Designing a minibinder against Ycf3

A phenylalanine near the start of Ycf3, a photosystem I assembly protein, nestles against two strands of our 73-residue minibinder. Around it lies a largely helical site that mixes greasy and charged side chains.

Target sequence: MPRSRINGNFIDKTFTIVADILLRVIPTTSGEKEAFTYYRDGMSAQSEGNYAEALQNYYEAMRLEIDPYDRSYILYNIGLIHTSNGEHTKALEYYFRALERNPFLPQAFNNMAVICHYRGEQAIQQGDSEMAEAWFAQAAEYWKQAITLTPGNYIEAQNWLTITRRFE

Starting binder: QPPPEEIIILIPFAGETKYIPEPLIIRIIREIGEELAKEGIEMEVEEASSKRIILLITDEEGNRARYIIKVKQ

Here is the predicted structure of the unmutated complex.
Amino acid sequence: MPRSRINGNFIDKTFTIVADILLRVIPTTSGEKEAFTYYRDGMSAQSEGNYAEALQNYYEAMRLEIDPYDRSYILYNIGLIHTSNGEHTKALEYYFRALERNPFLPQAFNNMAVICHYRGEQAIQQGDSEMAEAWFAQAAEYWKQAITLTPGNYIEAQNWLTITRRFE
Amino acid sequence: QPPPEEIIILIPFAGETKYIPEPLIIRIIREIGEELAKEGIEMEVEEASSKRIILLITDEEGNRARYIIKVKQ
Repeated sequence: MPRSRINGNFIDKTFTIVADILLRVIPTTSGEKEAFTYYRDGMSAQSEGNYAEALQNYYEAMRLEIDPYDRSYILYNIGLIHTSNGEHTKALEYYFRALERNPFLPQAFNNMAVICHYRGEQAIQQGDSEMAEAWFAQAAEYWKQAITLTPGNYIEAQNWLTITRRFE
Repeated sequence: QPPPEEIIILIPFAGETKYIPEPLIIRIIREIGEELAKEGIEMEVEEASSKRIILLITDEEGNRARYIIKVKQ
């Protein structure tokens, strides 16, 4: 059964349009254009569900890109691919590496929290309440970080923190 | 309504300028808006200054993204 890509299609389509225009009109060096082109092509492949192609392009973009903040966005997108594939350990590794380069990336904290929350739910189903609490506590910490960085963008996380009394 | 997805794009310039010239701001906004409109996608300009351009982009299904376009350090 094919995967739904409705939200991915919207972001990747709009990003492709915006990026193509910026590449055309912004005066940049050829090296910077090459790195940005690989990043754009990675996003396009990702939106189509061509994750192997997306990763190849992202690795090329990262190889060409020296700025650690630009690398953080590439690492974040690699994390998204692993999340989409259900490869949560790898996703967490890439989100963490993105945050090492750019600690002001609330999207990475949010996605790490979602993975932790999912693992907490799985631990409940397995009857391991101590493991579930450990995962939920970690999810809460990551969500608090995302909310601190961008107040008002994570309403569902704020609601969960309130209902579960985990603000502290 | 969920908050829009936020996408940050750092644009590199040849040379050392830290500001987006006004004619370029106008061109970027116009051309992005025209291409999005071809796809039935609406665009609202939330900020347009020499330091950054912020676009709120909404499709017919209500999906929203906020593009924050600013000059790379």

Every structure and outcome here is computed, and none has been checked by experiment. Mutations always refer to the binder, and the starting design is our first running best.

1. K72 forms salt bridges with target E65 and D70. Would ordering K72R give us a better binder? No, the prediction is an equivalent one. Arginine keeps both bridges and also reaches target E32, apparently doing much the same job as lysine.

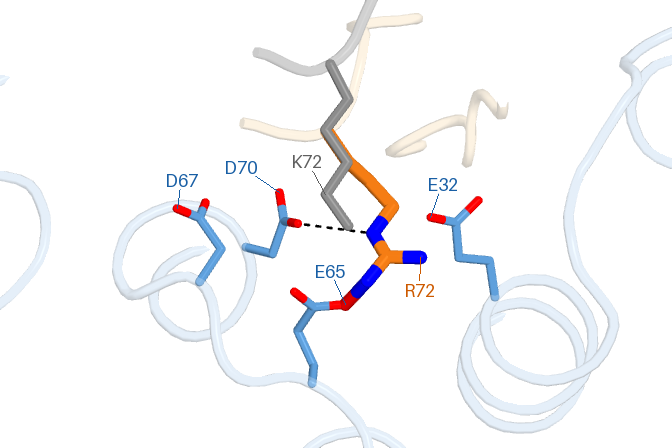
K72R near target E32, E65 and D70, with the old side chain gray, the new one orange and target residues blue. In every panel, a dashed line is a polar contact in that particular model; the text goes by what most predictions agree on, which may be fewer bonds.

2. L10 rests on target Y73. Would L10A, together with K72R at those salt bridges, outcompete the running best? Plausibly not; in the model they look evenly matched. The binder shifts, alanine still reaches Y73, and the bridges survive, so leucine's bulk seems dispensable here.

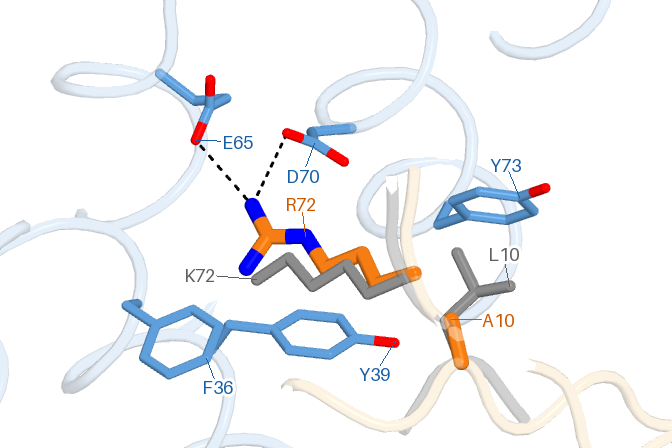
L10A and K72R near target Y73, E65 and D70, with the old binder overlaid on the new pose.

3. F13 leans against target P27. Is the F13L mutant a stronger binder? No, it is predicted to be equivalent. Leucine keeps that contact, which suggests it needs no aromatic ring.

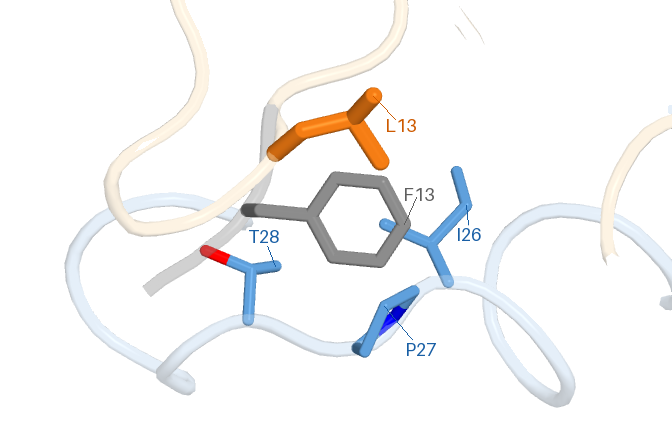
F13L beside target I26, P27 and T28.

4. P3 has no steady partner, while K72 pairs with target E65 and D70. Would combining P3G and K72R give us a better binder? Yes, by prediction, and it becomes the running best. The binder shifts: R72 trades its bridges for target F36, P2 reaches target H117 and W143, and P4's backbone hydrogen-bonds to target N110. Glycine itself makes little contact. Since K72R alone was neutral, glycine's flexibility may help the N-terminus settle.

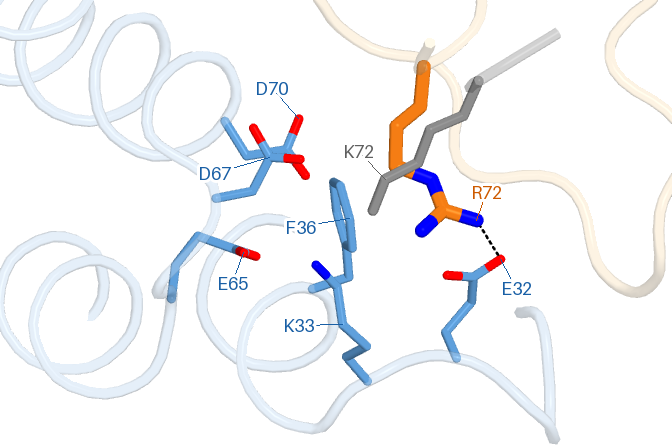
K72R among target K33, F36, E65 and D70.

5. E5 touches target I11. Would E5A outcompete the running best? Plausibly not; the prediction is a tie. Alanine keeps that contact, though nearby backbone hydrogen bonds to target N110 and N111 go. The acid appears unnecessary.

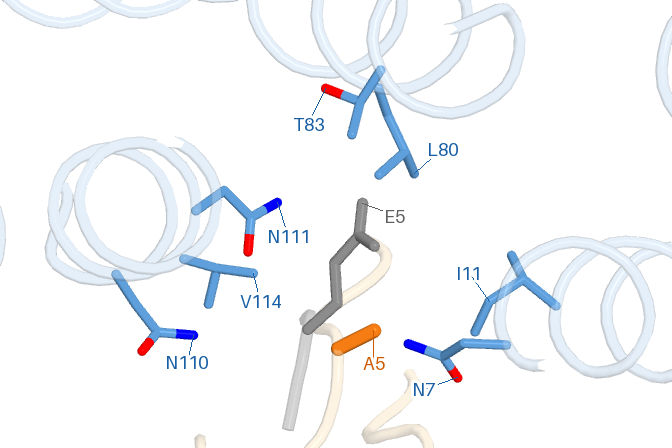
E5A near target I11, N111 and V114.

6. P12 lies against target E32, F36 and R40. Is the P12N mutant stronger? Yes, it is predicted to be far stronger, and we carry it forward. Asparagine retains only F36, while binder E6 gains a hydrogen bond to target N110. The local contacts do not explain so large a gain; perhaps removing proline lets the preceding strand lie better.

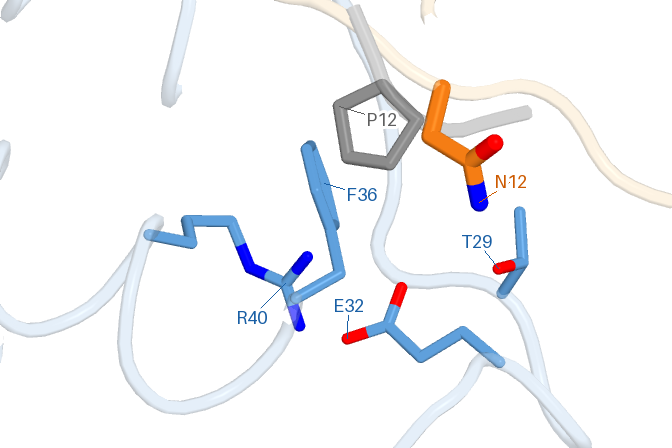
P12N near target E32, F36 and R40.

7. P2 contacts target H117, W143 and W160, with a backbone hydrogen bond to target A157. Would ordering P2E give us a better binder? No, we expect a far worse one. Glutamate only grazes target Y154 and I155, and the binder's hydrogen bonds to target N110 vanish. A charged chain probably cannot replace proline's compact ring against aromatic faces.

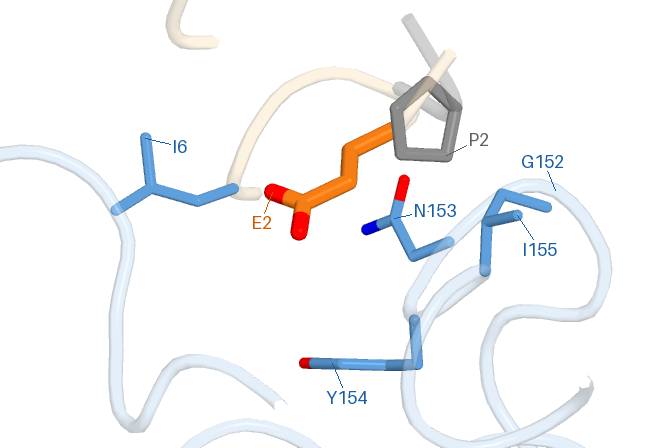
P2E near target Y154 and I155, with the old binder overlaid on the new pose.

8. L24 touches target V25, and I57 touches target F10. Would L24E with I57F outcompete the running best? No, it is predicted to lose badly. Glutamate scarcely reaches V25, phenylalanine lies against target T14 and V18 instead of F10, and distant P2 loses contacts. Charge on a greasy patch or added bulk could be responsible; we cannot separate them.

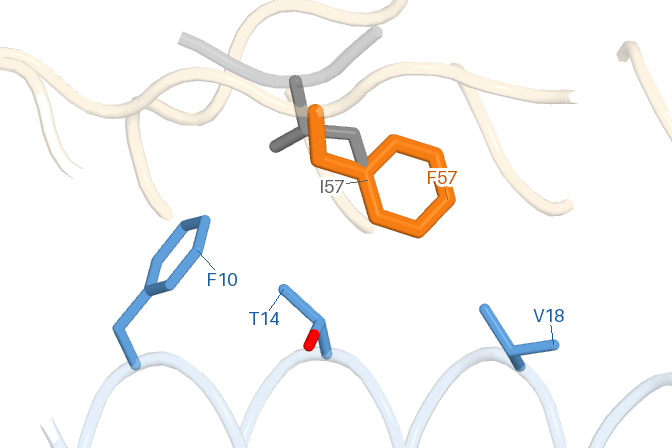
I57F near target F10, T14 and V18, with the old binder overlaid on the new pose.

9. Return to E5, which touches target I11. Is the E5I mutant stronger? Yes, in the model, and it becomes the running best. Isoleucine keeps that contact and adds target N111 and V114. Because alanine merely tied, the gain likely comes from filling the space with a larger nonpolar group, beyond simply removing charge.

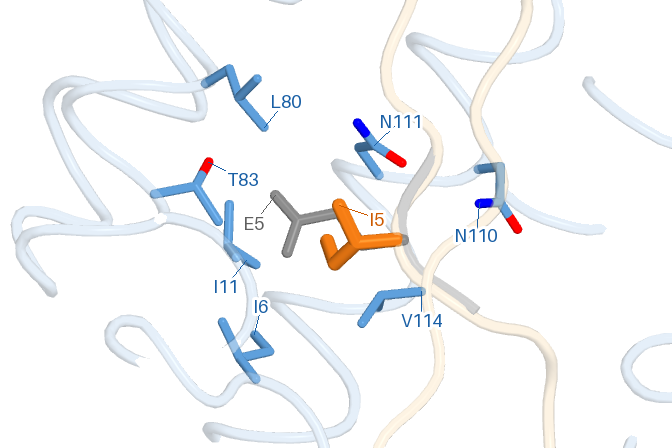
E5I among target I11, N111 and V114.

10. E61 sits in a loop without a steady target contact. Would E61Y give us a better binder? No, the computed result is about the same. A backbone hydrogen bond to target R3 appears, but the ring finds no steady partner, which may be why little changes.

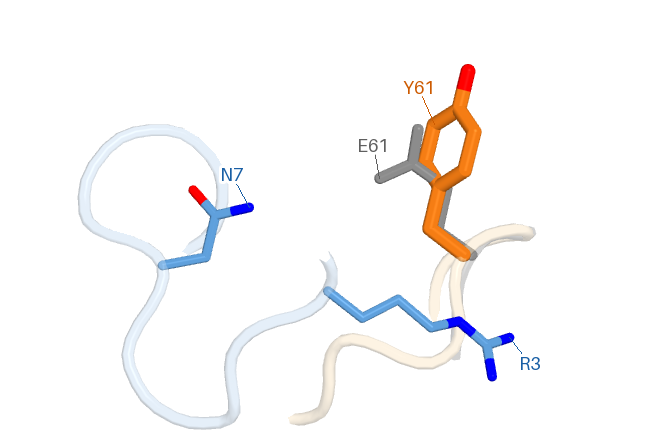
E61Y near target R3 and N7.

11. Q1 hydrogen-bonds to target R5. E6 bonds to target N110 and Y154, and through its backbone to target Y76 and N111. Would Q1K with E6V outcompete the running best? No, the model has it far behind. Neither new residue holds a contact. Valine cannot make glutamate's side-chain bonds, and lysine may repel R5, so either could be costly.

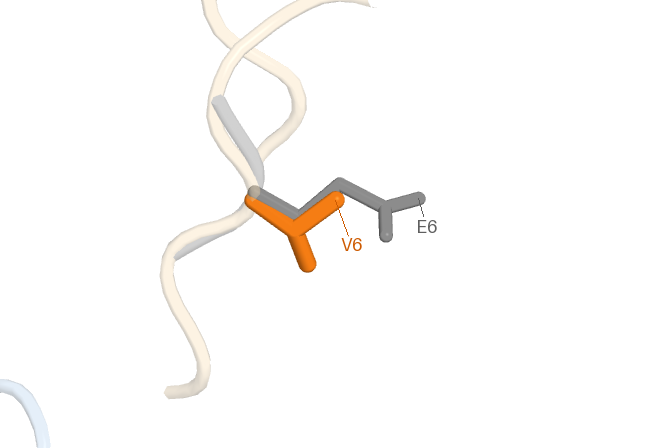
E6V, with the old binder overlaid on the new pose and no target residue close enough to draw.

12. R64 forms a salt bridge with target E156, and R72 now bridges to target E65 and D70. Is a mutant with R64F and R72P stronger? No, it is predicted to be equivalent. Phenylalanine finds target R5, proline just brushes D70, and binder F13 picks up target F36 and Y39. Either these bridges contribute little, or the new contacts compensate.

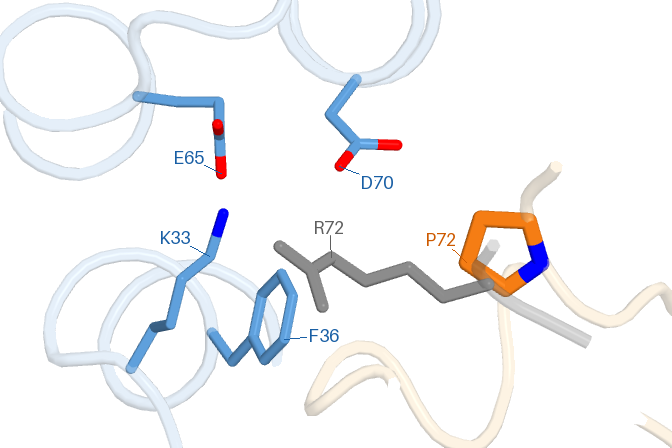
R72P near target F36, E65 and D70.

13. The binder's I11 rests against target I26. Would ordering I11Y give us a better binder? No, the prediction is far worse. Tyrosine adds target L22 and T28, yet the binder loses hydrogen bonds to target N110. The larger ring may push the strand out of place, so extra contact need not help.

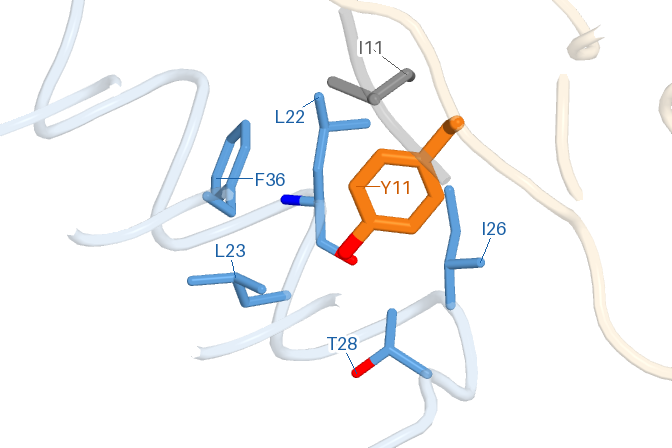
I11Y among target L22, I26 and T28.

14. I5 contacts target I11, N111 and V114, while I9 sits among target F15, L22 and M43. Would I5L with I9K outcompete the running best? No, a heavy loss is predicted. The binder shifts, leucine loses its hold, and lysine only skims target Y39. Placing a charge in that greasy pocket is the likelier cause, although neither mutation is tested alone.

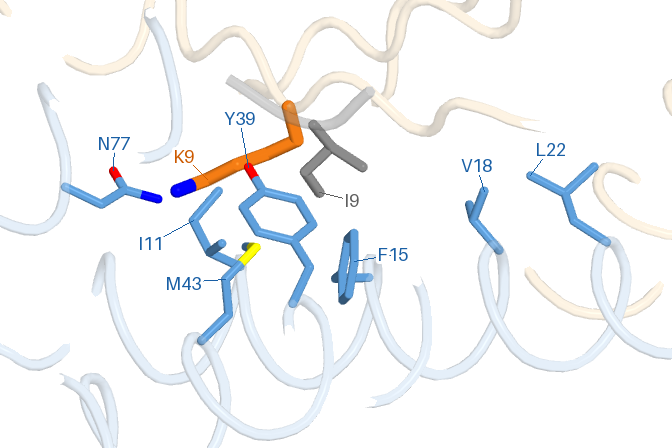
I9K near target F15, L22, Y39 and M43.

15. E6 holds its hydrogen-bond network around target N110 and Y154, and I7 touches target F15 and L80. Is a mutant with E6L and I7V stronger? No, it is expected to be far weaker. The pose changes: leucine lies against target Y73 and Y76, valine meets target F15 and M43, and P2 leaves target H117 and W143. Both mutants lacking E6 fare badly, which hints that its polar bonds matter, but each carries a second mutation.

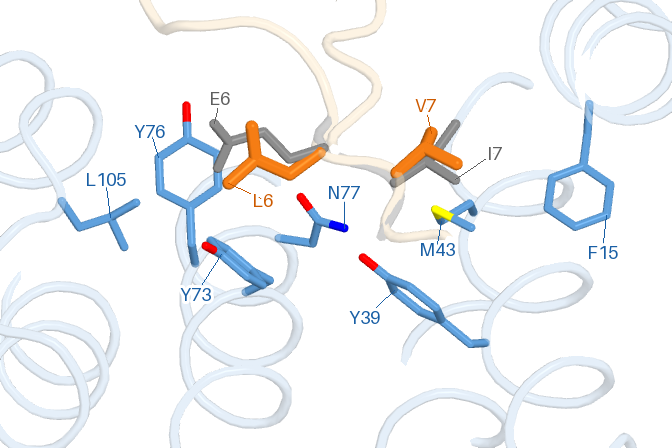
E6L and I7V near target F15, M43, Y73 and Y76, with the old binder overlaid on the new pose.

16. R64, on a strand, pairs with target E156. Would R64P give us a better binder? No, the model makes it far worse. Proline has no steady contact, and hydrogen bonds to target N110 and Y39 disappear elsewhere. The mutant containing R64F also lost the bridge yet tied, so distortion of the strand by proline is the more plausible explanation.

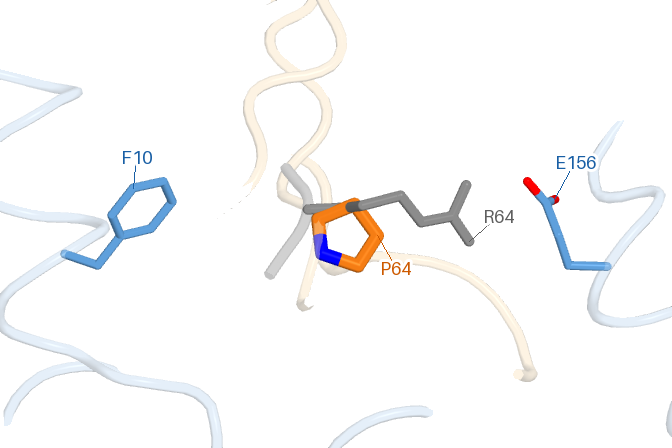
R64P near target F10 and E156.

The best design overall carries P3G, E5I, P12N and K72R. It is predicted to bind far better than the start, with a confidently modelled interface.

Final binder: QPGPIEIIILINFAGETKYIPEPLIIRIIREIGEELAKEGIEMEVEEASSKRIILLITDEEGNRARYIIKVRQ

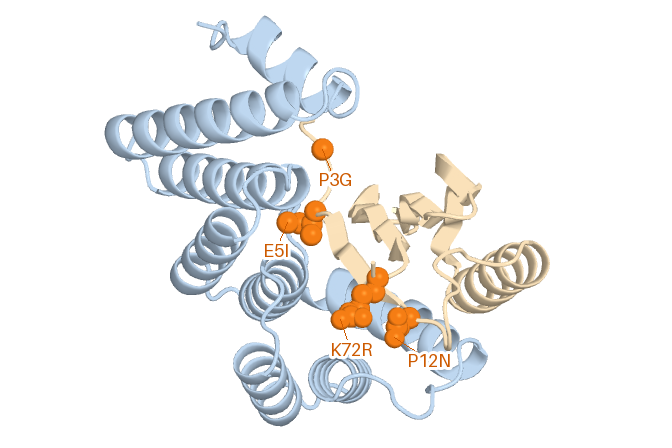
The final complex, with the target pale blue, the binder pale orange and the side chains that differ from the start as orange spheres.

What does Ycf3 want from a binder? The predictions favor a well-seated N-terminus and first strand: proline at position 2 against target H117 and W143, probably a flexible residue at 3, and isoleucine at 5 between target I11 and V114. They favor keeping glutamate at 6 for target N110 and Y154, nonpolar side chains at 7, 9 and 11 along target F15, L22 and I26, and asparagine over proline at 12. The binder's helix covers target I17, V18, I21 and V25, while Y67 hydrogen-bonds to target T14, though most of these contacts go untested.

Positions 13, 61 and 72 appear tolerant. The predictions argue against glutamate at 2, tyrosine at 11 and proline at 64. Less certainly, since these mutations come in pairs, they also discourage charge at 9 or 24, extra bulk at 57 and a nonpolar residue at 6.